The target was the Nmd3 N-terminal domain-containing protein from Candidatus Woesearchaeota archaeon, and the sequence used may be one domain of it. In eukaryotes, Nmd3 is best known as an export adaptor for the large ribosomal subunit. The binder was a 93-residue helical minibinder.

Target sequence: MQKQKHAKYYEGILQLRNPTKEIISFVRKKIEKSRTNIAKEIRLKNGIDLYLSSQRFTRQLGLLLQKRFPGILITSRKLHTISKKTGKRLYRVTVLFKYLPIKLGKQITFKGMKLTVVQIERNTIIAKELSGKKHKIKLKELADLILP

Starting binder sequence: QFTEDEEEEIEDLADFLELKIEQGIDPESDEFKEQIDEFFEERNEESRKMFEKNLGEILKKAVEELNKKFKGKKPKEYKEEIKKLLKKLLKNQ

Computed backbone of the complex, before any changes:
Amino acid sequence: MQKQKHAKYYEGILQLRNPTKEIISFVRKKIEKSRTNIAKEIRLKNGIDLYLSSQRFTRQLGLLLQKRFPGILITSRKLHTISKKTGKRLYRVTVLFKYLPIKLGKQITFKGMKLTVVQIERNTIIAKELSGKKHKIKLKELADLILP
Amino acid sequence: QFTEDEEEEIEDLADFLELKIEQGIDPESDEFKEQIDEFFEERNEESRKMFEKNLGEILKKAVEELNKKFKGKKPKEYKEEIKKLLKKLLKNQ
């Protein structure tokens, strides 16, 4: 029997994929210190979806995640409704953060090359061949490939 | 000198400032003033009452000083520099 929920308003969905315990703790602490409520929480095998009451807070939290942790941030916005009383447009946002566990010294395979990570930036890494040749690689490109 | 709860709030203030500095915010702009107001509007009641009422001016001053010191270039320990500056400014209010 599905539990009848209190009519909990939401404007954003924060989707965490492959999160660490640290990432989950970071997210929950930020929500705790805010006025934002979790209207619904859905656990998945590889992540968690948090339905949040504030669109602005959800977007800002996504930016903080991308700044603090290596990963891919994808944001989309969709018109939900238009208020009959005020004519104001109400949007819902989906913020996906996919954690990529990339650390200094990690060996990766990229385009058939074995590389060692030597530097990590927010949106890129620098990885080095055995020869010493360096490659600058966008994290998005790594997310599209299976990492070793 | 700061309590554990105050340290957590300083951490959140530093996160906010770091994002705004990376976005190139002008500390004198109406846009930044609105973003400060929005930040505090979204804080819970305990967090909003943590410090004195002039936090908006402290945040503006912090951005001005950080922009001058770093000229938009970020050292590896940038967030710790922001926290250090916030603590100094909070003590001197």

The site was a strongly basic surface. Target helical residues F26, K29, K30, E32 and K33 lined one part of it, and helical residues R56, F57, Q60, L63, L64, K67 and R68 lined another. Loop residues S34, R35, T36, S54 and R122 completed it. Lysines and arginines dominated, with a small greasy patch at L63 and L64 and a lone acid at E32.

The starting binder met this surface with acids. On its helix 1, E8 and E9 formed salt bridges with target K33, D12 and D15 with K30, E11 with R68, and E18 and E22 with K67, while L19 packed against L63 and L64. On helix 2, E38 and E42 paired with R56. In the loop that followed, N44 hydrogen-bonded around E32 and K33.

Structures and binding outcomes alike were computed, the latter from how a structure prediction model scored each interface; nothing was measured.

### Trial 1: E38N with E42R

The binder bearing E38N and E42R was predicted to engage the target far less tightly than the current lead, here the starting design, which was kept. Both positions sit on helix 2, where each glutamate had packed on target R56 and formed a salt bridge with it. E42 also made a backbone-to-backbone hydrogen bond with R35. The mutant had no reliably modelled placement, so its new contacts could not be read. A likely reason is the loss of negative charge facing arginines, but the pair did not show which mutation mattered more.

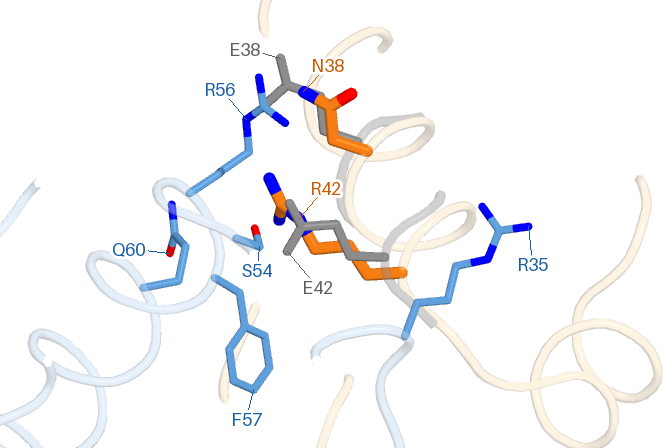
Close-up of E42R and E38N, with the variant laid onto the earlier design's pose, the old side chains gray, the new ones orange and target residues R35, S54, R56, F57 and Q60 blue. Only one of the repeated predictions is pictured each time, with dashes for its possible hydrogen bonds; the description keeps to bonds found in a majority of the models.

### Trial 2: N44D

The predicted outcome of N44D was a large loss of binding to the target, and the current lead stayed in place. N44 lies in the loop after helix 2. Its side chain had hydrogen-bonded to the backbone of target E32, its own backbone had bonded with that of K33, and it had packed on K33 and S34. No dependable pose emerged for the mutant. The mutation replaced a neutral amide with a charged acid of similar size, which probably suited the surroundings of E32 poorly.

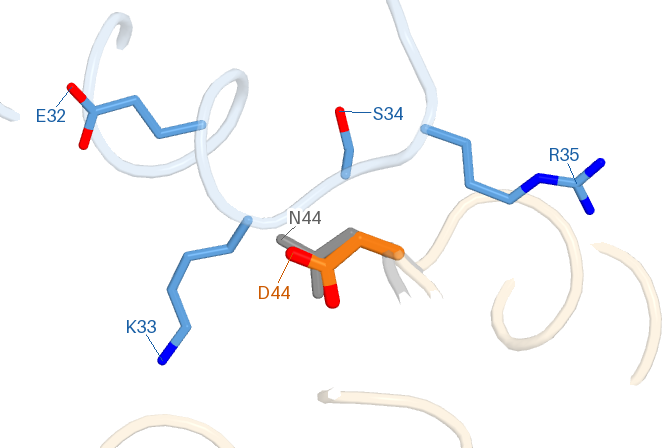
Close-up of N44D, with target residues E32, K33, S34 and R35 drawn.

### Trial 3: E8P with E41K

What the E8P and E41K variant did to predicted binding, relative to the current lead, was reduce it greatly; the lead was unchanged. E8, on helix 1, had formed a salt bridge with target K33. E41, on helix 2, had used its backbone to hydrogen-bond to R35. The model gave the mutant no trustworthy position on the target. Proline commonly disturbs helices, and lysine brought positive charge to a basic surface, so either mutation could have contributed. The trial did not separate them.

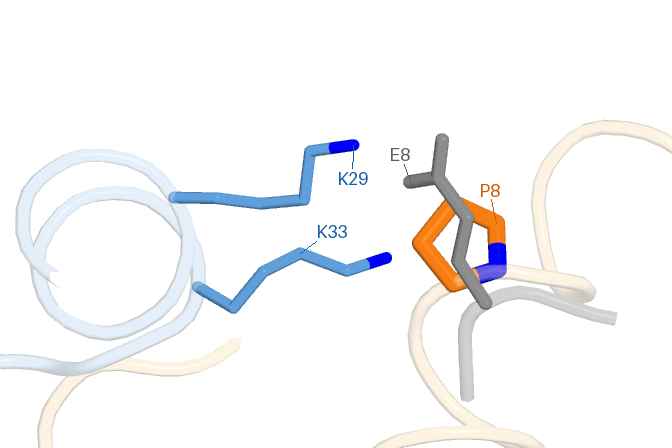
Close-up of E8P, with the variant laid onto the earlier design's pose and target residues K29 and K33 drawn.

### Trial 4: S47T with L86I

S47T and L86I together were predicted to improve binding by a large margin, and this mutant became the current lead. Position 47, on helix 3, only grazed target K33 both before and after, and position 86, on helix 5, had no lasting contact with the target in either design. The visible changes lay elsewhere: D5 gained salt bridges with K29 and K33, and D12 packed on K30, while E9 lost its bridge to K33 and D15 its bridge to K30. The direct contacts of the two mutated residues did not explain the gain, and neither could be credited alone.

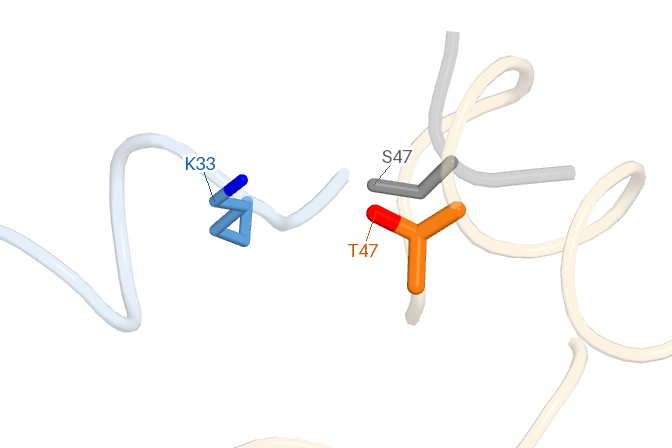
Close-up of S47T, with target residue K33 drawn.

### Trial 5: E22R with E42A

Predicted affinity after E22R and E42A stood far below that of the current lead, which was retained. In that lead, E22 on helix 1 formed salt bridges with target K67 and R122. E42 on helix 2 paired with R35 and R56, hydrogen-bonded to S54, and packed on R56, F57 and Q60. The mutant could not be placed with any confidence. Both mutations removed an acid from basic surroundings, and E22R put a positive charge in its place, which plausibly accounts for the loss. Their separate shares remained unknown.

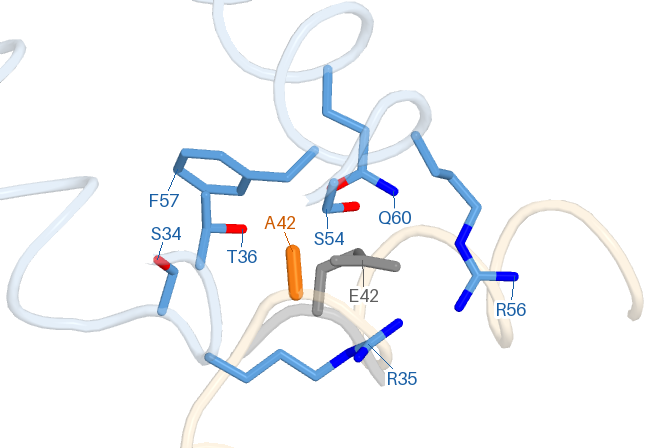
Close-up of E42A, with the variant laid onto the earlier design's pose and target residues S34, R35, T36, S54, R56, F57 and Q60 drawn.

### Trial 6: E41R

The binder bearing E41R was predicted to engage the target far less tightly than the current lead, so the lead held. E41, on helix 2, had bonded through its backbone to target R35 and formed a salt bridge with R56. With arginine there, the modelled pose was too uncertain to interpret. This mutation was tested alone, and the simplest inference is charge: an acid that attracted arginines gave way to a side chain that repels them.

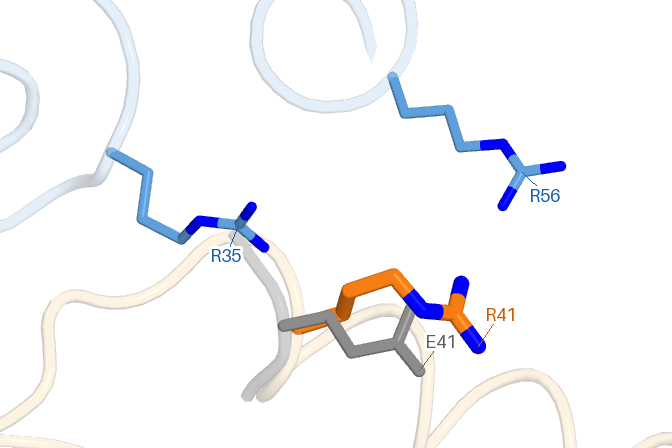
Close-up of E41R, with target residues R35 and R56 drawn.

### Trial 7: N44Q

The predicted outcome of N44Q was a large loss of binding to the target, and the current lead carried on. Yet the loop residue kept all its modelled contacts: the side-chain hydrogen bond to the backbone of target E32, the backbone pairing with K33, and the packing on K33 and S34. The contacts therefore did not explain the result. Glutamine has the same amide on a longer side chain, so a tight fit around asparagine is possible, but that is only an inference.

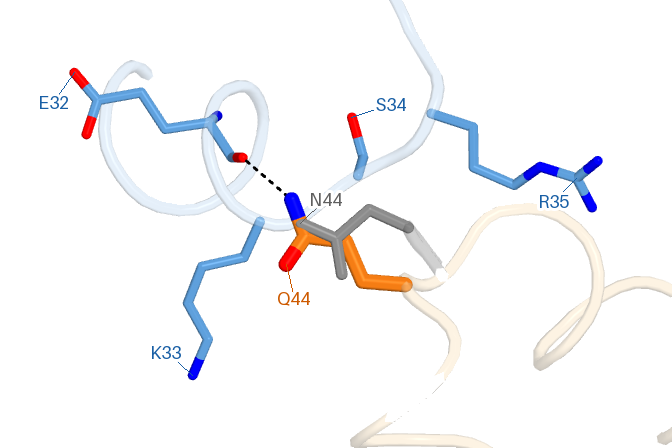
Close-up of N44Q, with target residues E32, K33, S34 and R35 drawn.

### Trial 8: F16I

What the F16I variant did to predicted binding, relative to the current lead, was essentially nothing, and the lead was not replaced. F16, on helix 1, had made only light contact with target Q60 and L64, whereas I16 packed on both. Elsewhere, D5 lost its salt bridge with K29 and D12 its packing on K30. The local gain and the distant losses may have offset each other. Either greasy side chain appeared tolerable here.

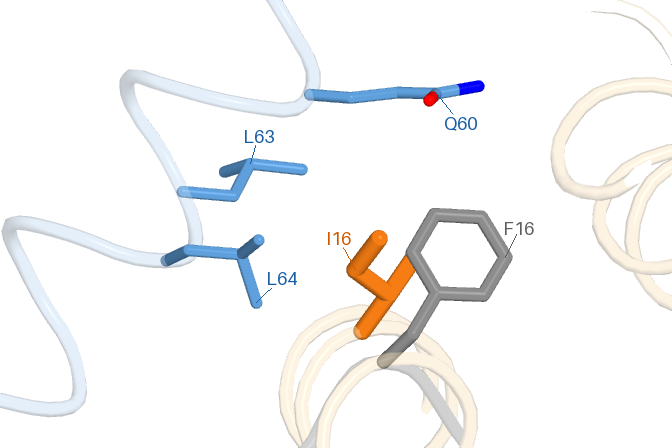
Close-up of F16I, with target residues Q60, L63 and L64 drawn.

### Trial 9: E38T with E41Y

E38T and E41Y together were predicted to weaken binding severely, leaving the current lead as it was. On helix 2, E38 had packed on target R56 and bonded through its backbone to Q60, while E41 had bonded through its backbone to R35 and formed a salt bridge with R56. The mutant's placement was unreliable. Both mutations replaced an acid with an uncharged residue beside arginines, a plausible cause of the loss, though the pair did not reveal which one counted.

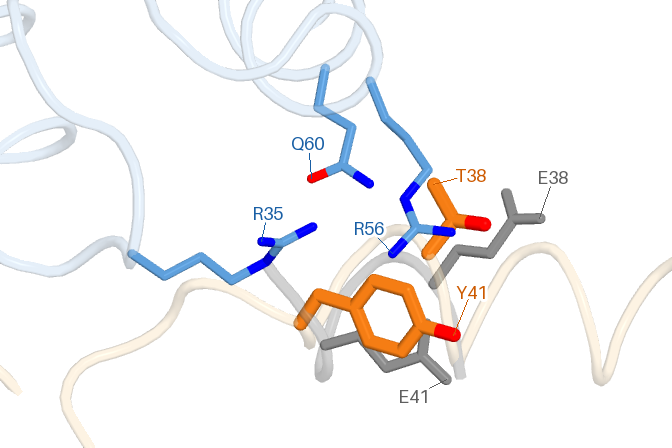
Close-up of E41Y and E38T, with the variant laid onto the earlier design's pose and target residues R35, R56 and Q60 drawn.

### Trial 10: D12N

Predicted affinity after D12N stood far below that of the current lead, which remained the reference. D12, on helix 1, had formed salt bridges with target K30 and R68 and packed on K30 and L64. The mutant yielded no pose worth reading. Asparagine nearly matches aspartate in size but lacks its charge, so this single mutation points to the negative charge as the feature that mattered.

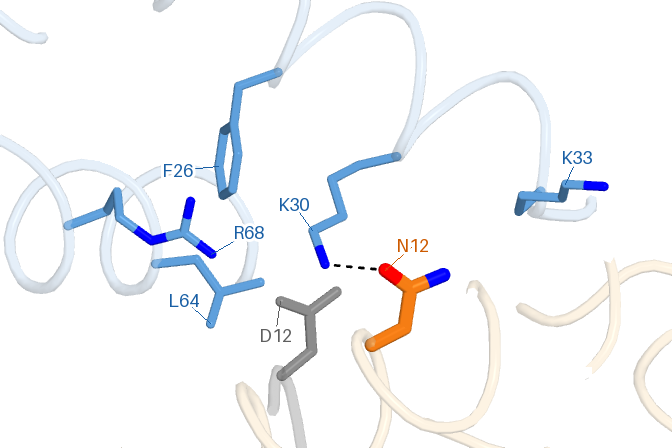
Close-up of D12N, with target residues F26, K30, K33, L64 and R68 drawn.

### Trial 11: L55F

The binder bearing L55F was predicted to engage the target more tightly than the current lead, by a plain margin, and it became the new lead. Position 55 sits on helix 4, and neither leucine nor phenylalanine held a steady contact with the target. Nothing at the interface explained the gain. The larger aromatic side chain may have helped the binder's own packing, but the contacts could not confirm this.

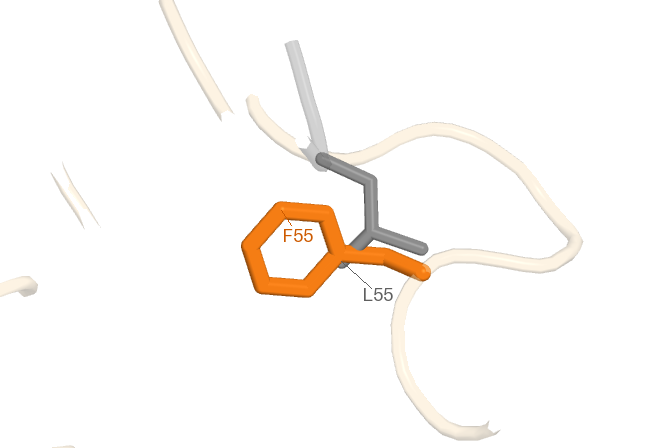
Close-up of L55F, with the old binder laid onto the new pose and no target residue close enough to be drawn.

### Trial 12: E42K

The predicted outcome of E42K was a large loss of binding to the target, and the L55F design stayed the current lead. E42 had formed a salt bridge with target R56, hydrogen-bonded to S54, paired backbone to backbone with R35, and packed on R56, F57 and Q60. K42 instead hydrogen-bonded to the backbone of S34 and packed on S34 and R35 as the whole binder shifted. D12 and D15 picked up bridges to K33 and K30, but D5 lost K29 and K33, and E8 lost K30. Reversing the charge beside arginines probably drove the change.

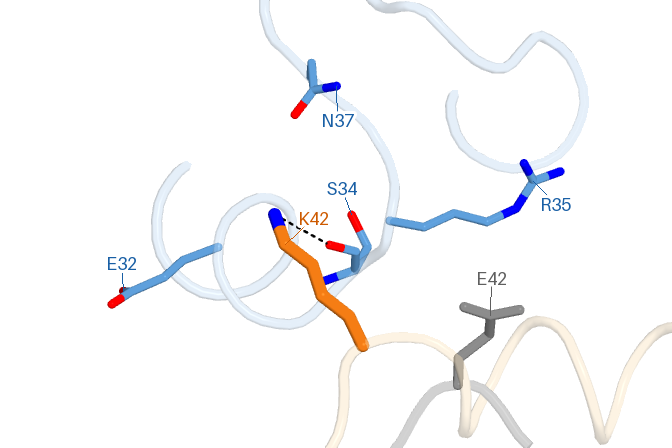
Close-up of E42K, with the old binder laid onto the new pose and target residues E32, S34, R35 and N37 drawn.

### Trial 13: E11D

What the E11D variant did to predicted binding, relative to the current lead, was essentially nothing, so the lead was kept. On helix 1, E11 had packed on target R68; the shorter D11 formed a salt bridge with it instead. E8 lost its bridge to K30. Both residues are acids, which probably explains why the change was tolerated.

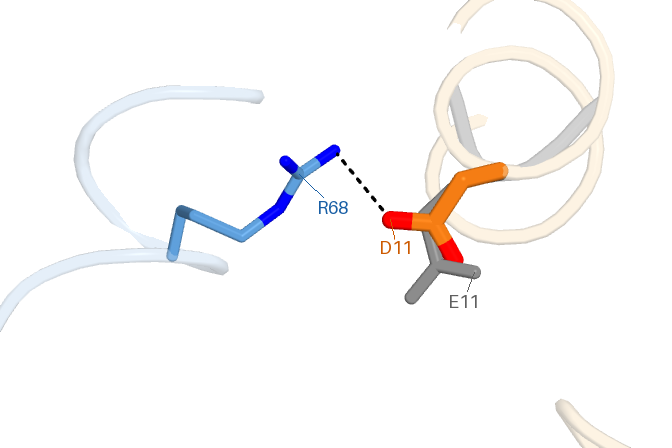
Close-up of E11D, with target residue R68 drawn.

### Trial 14: D5Y with T47S

D5Y and T47S together were predicted to weaken binding plainly, and the current lead was not displaced. D5, near the start of helix 1, had formed salt bridges with target K29 and K33; Y5 merely brushed K33. Position 47 touched K33 only lightly with either residue. E8 newly packed on K33 but lost its bridge to K30, and D12 lost its packing on K30 and L64. Loss of the acid at position 5 is a reasonable suspect, although T47S could have contributed.

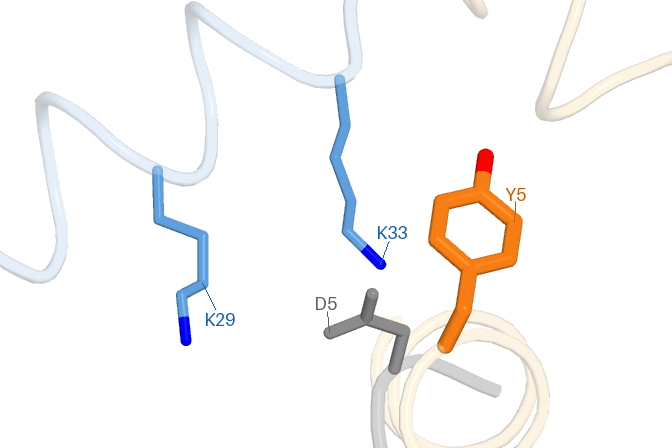
Close-up of D5Y, with target residues K29 and K33 drawn.

### Trial 15: E8R with Q23E

Predicted affinity after E8R and Q23E stood far below that of the current lead, which was carried forward. Both positions are on helix 1. E8 had packed on target K29 and K30 and formed salt bridges with both, while Q23 had only skimmed L63. No firm placement was modelled for the mutant. Arginine facing two lysines would be expected to repel them, but the trial did not isolate E8R from Q23E.

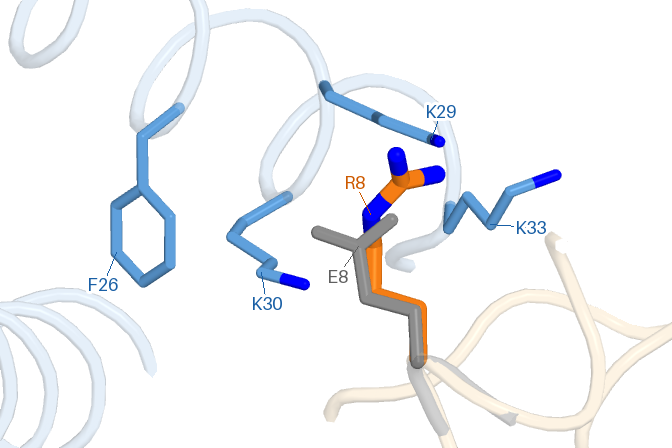
Close-up of E8R, with the variant laid onto the earlier design's pose and target residues F26, K29, K30 and K33 drawn.

### Trial 16: F39T

The binder bearing F39T was predicted to engage the target far less tightly than the current lead, and the lead stood. F39, on helix 2, had made only marginal contact with target Q60, too little to explain so large a loss. The mutant's pose was unreliable. Replacing a large greasy ring with a small polar side chain may have harmed the binder's own packing, though the contacts did not show this.

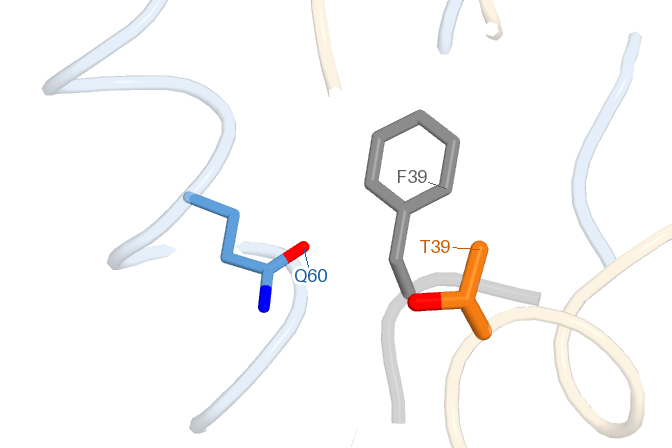
Close-up of F39T, with target residue Q60 drawn.

### Trial 17: D12E with N44L

The predicted outcome of D12E and N44L was a large loss of binding to the target, and the current lead was left unchanged. D12, on helix 1, had bridged target K30 and R68 and packed on K30 and L64. N44, in the loop, had held the backbones of E32 and K33 and packed on K33 and S34. The mutant had no settled pose. Leucine cannot make the side-chain hydrogen bond that N44 made, a likely contributor, but the longer acid at position 12 could not be cleared of blame.

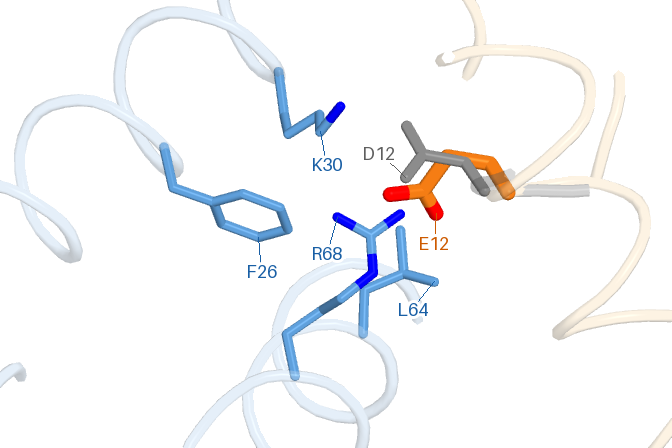
Close-up of D12E, with the variant laid onto the earlier design's pose and target residues F26, K30, L64 and R68 drawn.

### Trial 18: K20M with E65K

What the K20M and E65K variant did to predicted binding, relative to the current lead, was essentially nothing, and the lead was not replaced. K20, on helix 1, had just reached target L63, a contact M20 did not keep. Position 65, on helix 4, had no steady target contact with either residue. E42 gained a salt bridge with R35 and R48 no longer crowded that arginine, but F16 lost its packing on Q60. Weak contact at both positions fits the small effect.

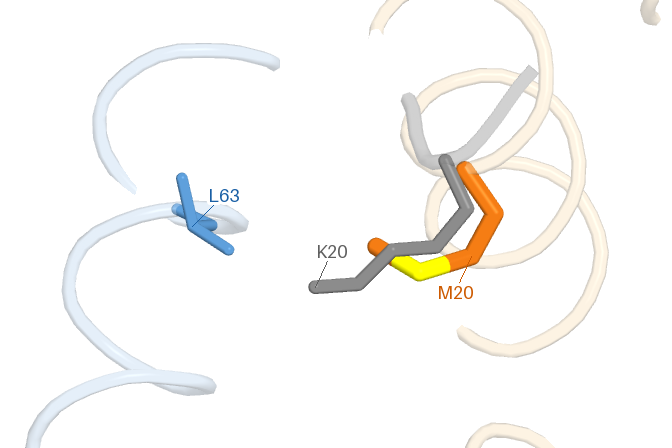
Close-up of K20M, with target residue L63 drawn.

### The resulting design

The best design overall was the L55F mutant, which also carried S47T and L86I. It was predicted to bind far better than the starting design.

Final binder sequence: QFTEDEEEEIEDLADFLELKIEQGIDPESDEFKEQIDEFFEERNEETRKMFEKNFGEILKKAVEELNKKFKGKKPKEYKEEIKKLIKKLLKNQ

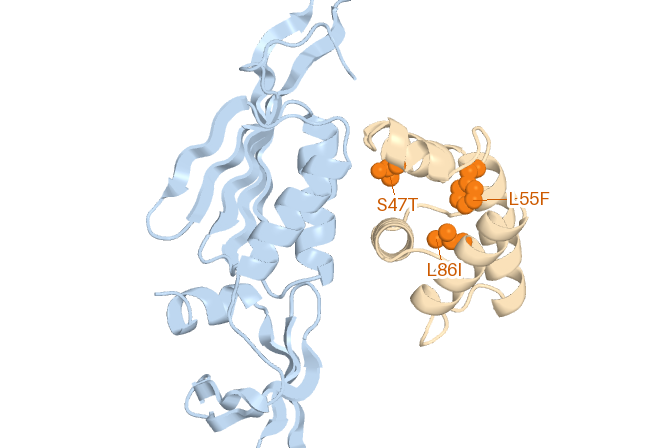
The whole final complex, with the target pale blue, the binder pale orange, and the side chains that differ from the start shown as orange spheres.

### What this target wants from a binder

The predictions favor an acidic face matched to the target's lysines and arginines. On helix 1, D12 had the clearest support: removing only its charge was predicted to be very costly. Glutamate there remained unresolved, because it was tried only alongside N44L. Position 11 accepted either acid opposite R68. Acids at positions 5, 8 and 22 also suited their basic neighbors, but the evidence against replacing them came from paired mutations.

On helix 2, the predictions favor glutamate at 41 and 42, facing R35 and R56. Single changes to a positive side chain were predicted to be very harmful at both. E38 faced R56 too, though its replacements were never tested alone. In the loop, asparagine at 44 was favored: aspartate and glutamine each failed alone in the predictions, even though glutamine kept the same contacts. Matching charge or hydrogen bonding was not enough there.

Greasy contact played a smaller, more flexible part. L19 packed near L63, and position 16 accepted phenylalanine or isoleucine. F39 was best kept large and greasy, despite its slight contact with the target.

The predictions advise against adding positive charge where the binder faces this basic surface. R48 near R35 and K79 near R68 remained as untested like-charge neighbors. Finally, residues away from the interface deserved attention: L55F was predicted to help without touching the target, and S47T with L86I helped as a pair for reasons their own contacts did not reveal.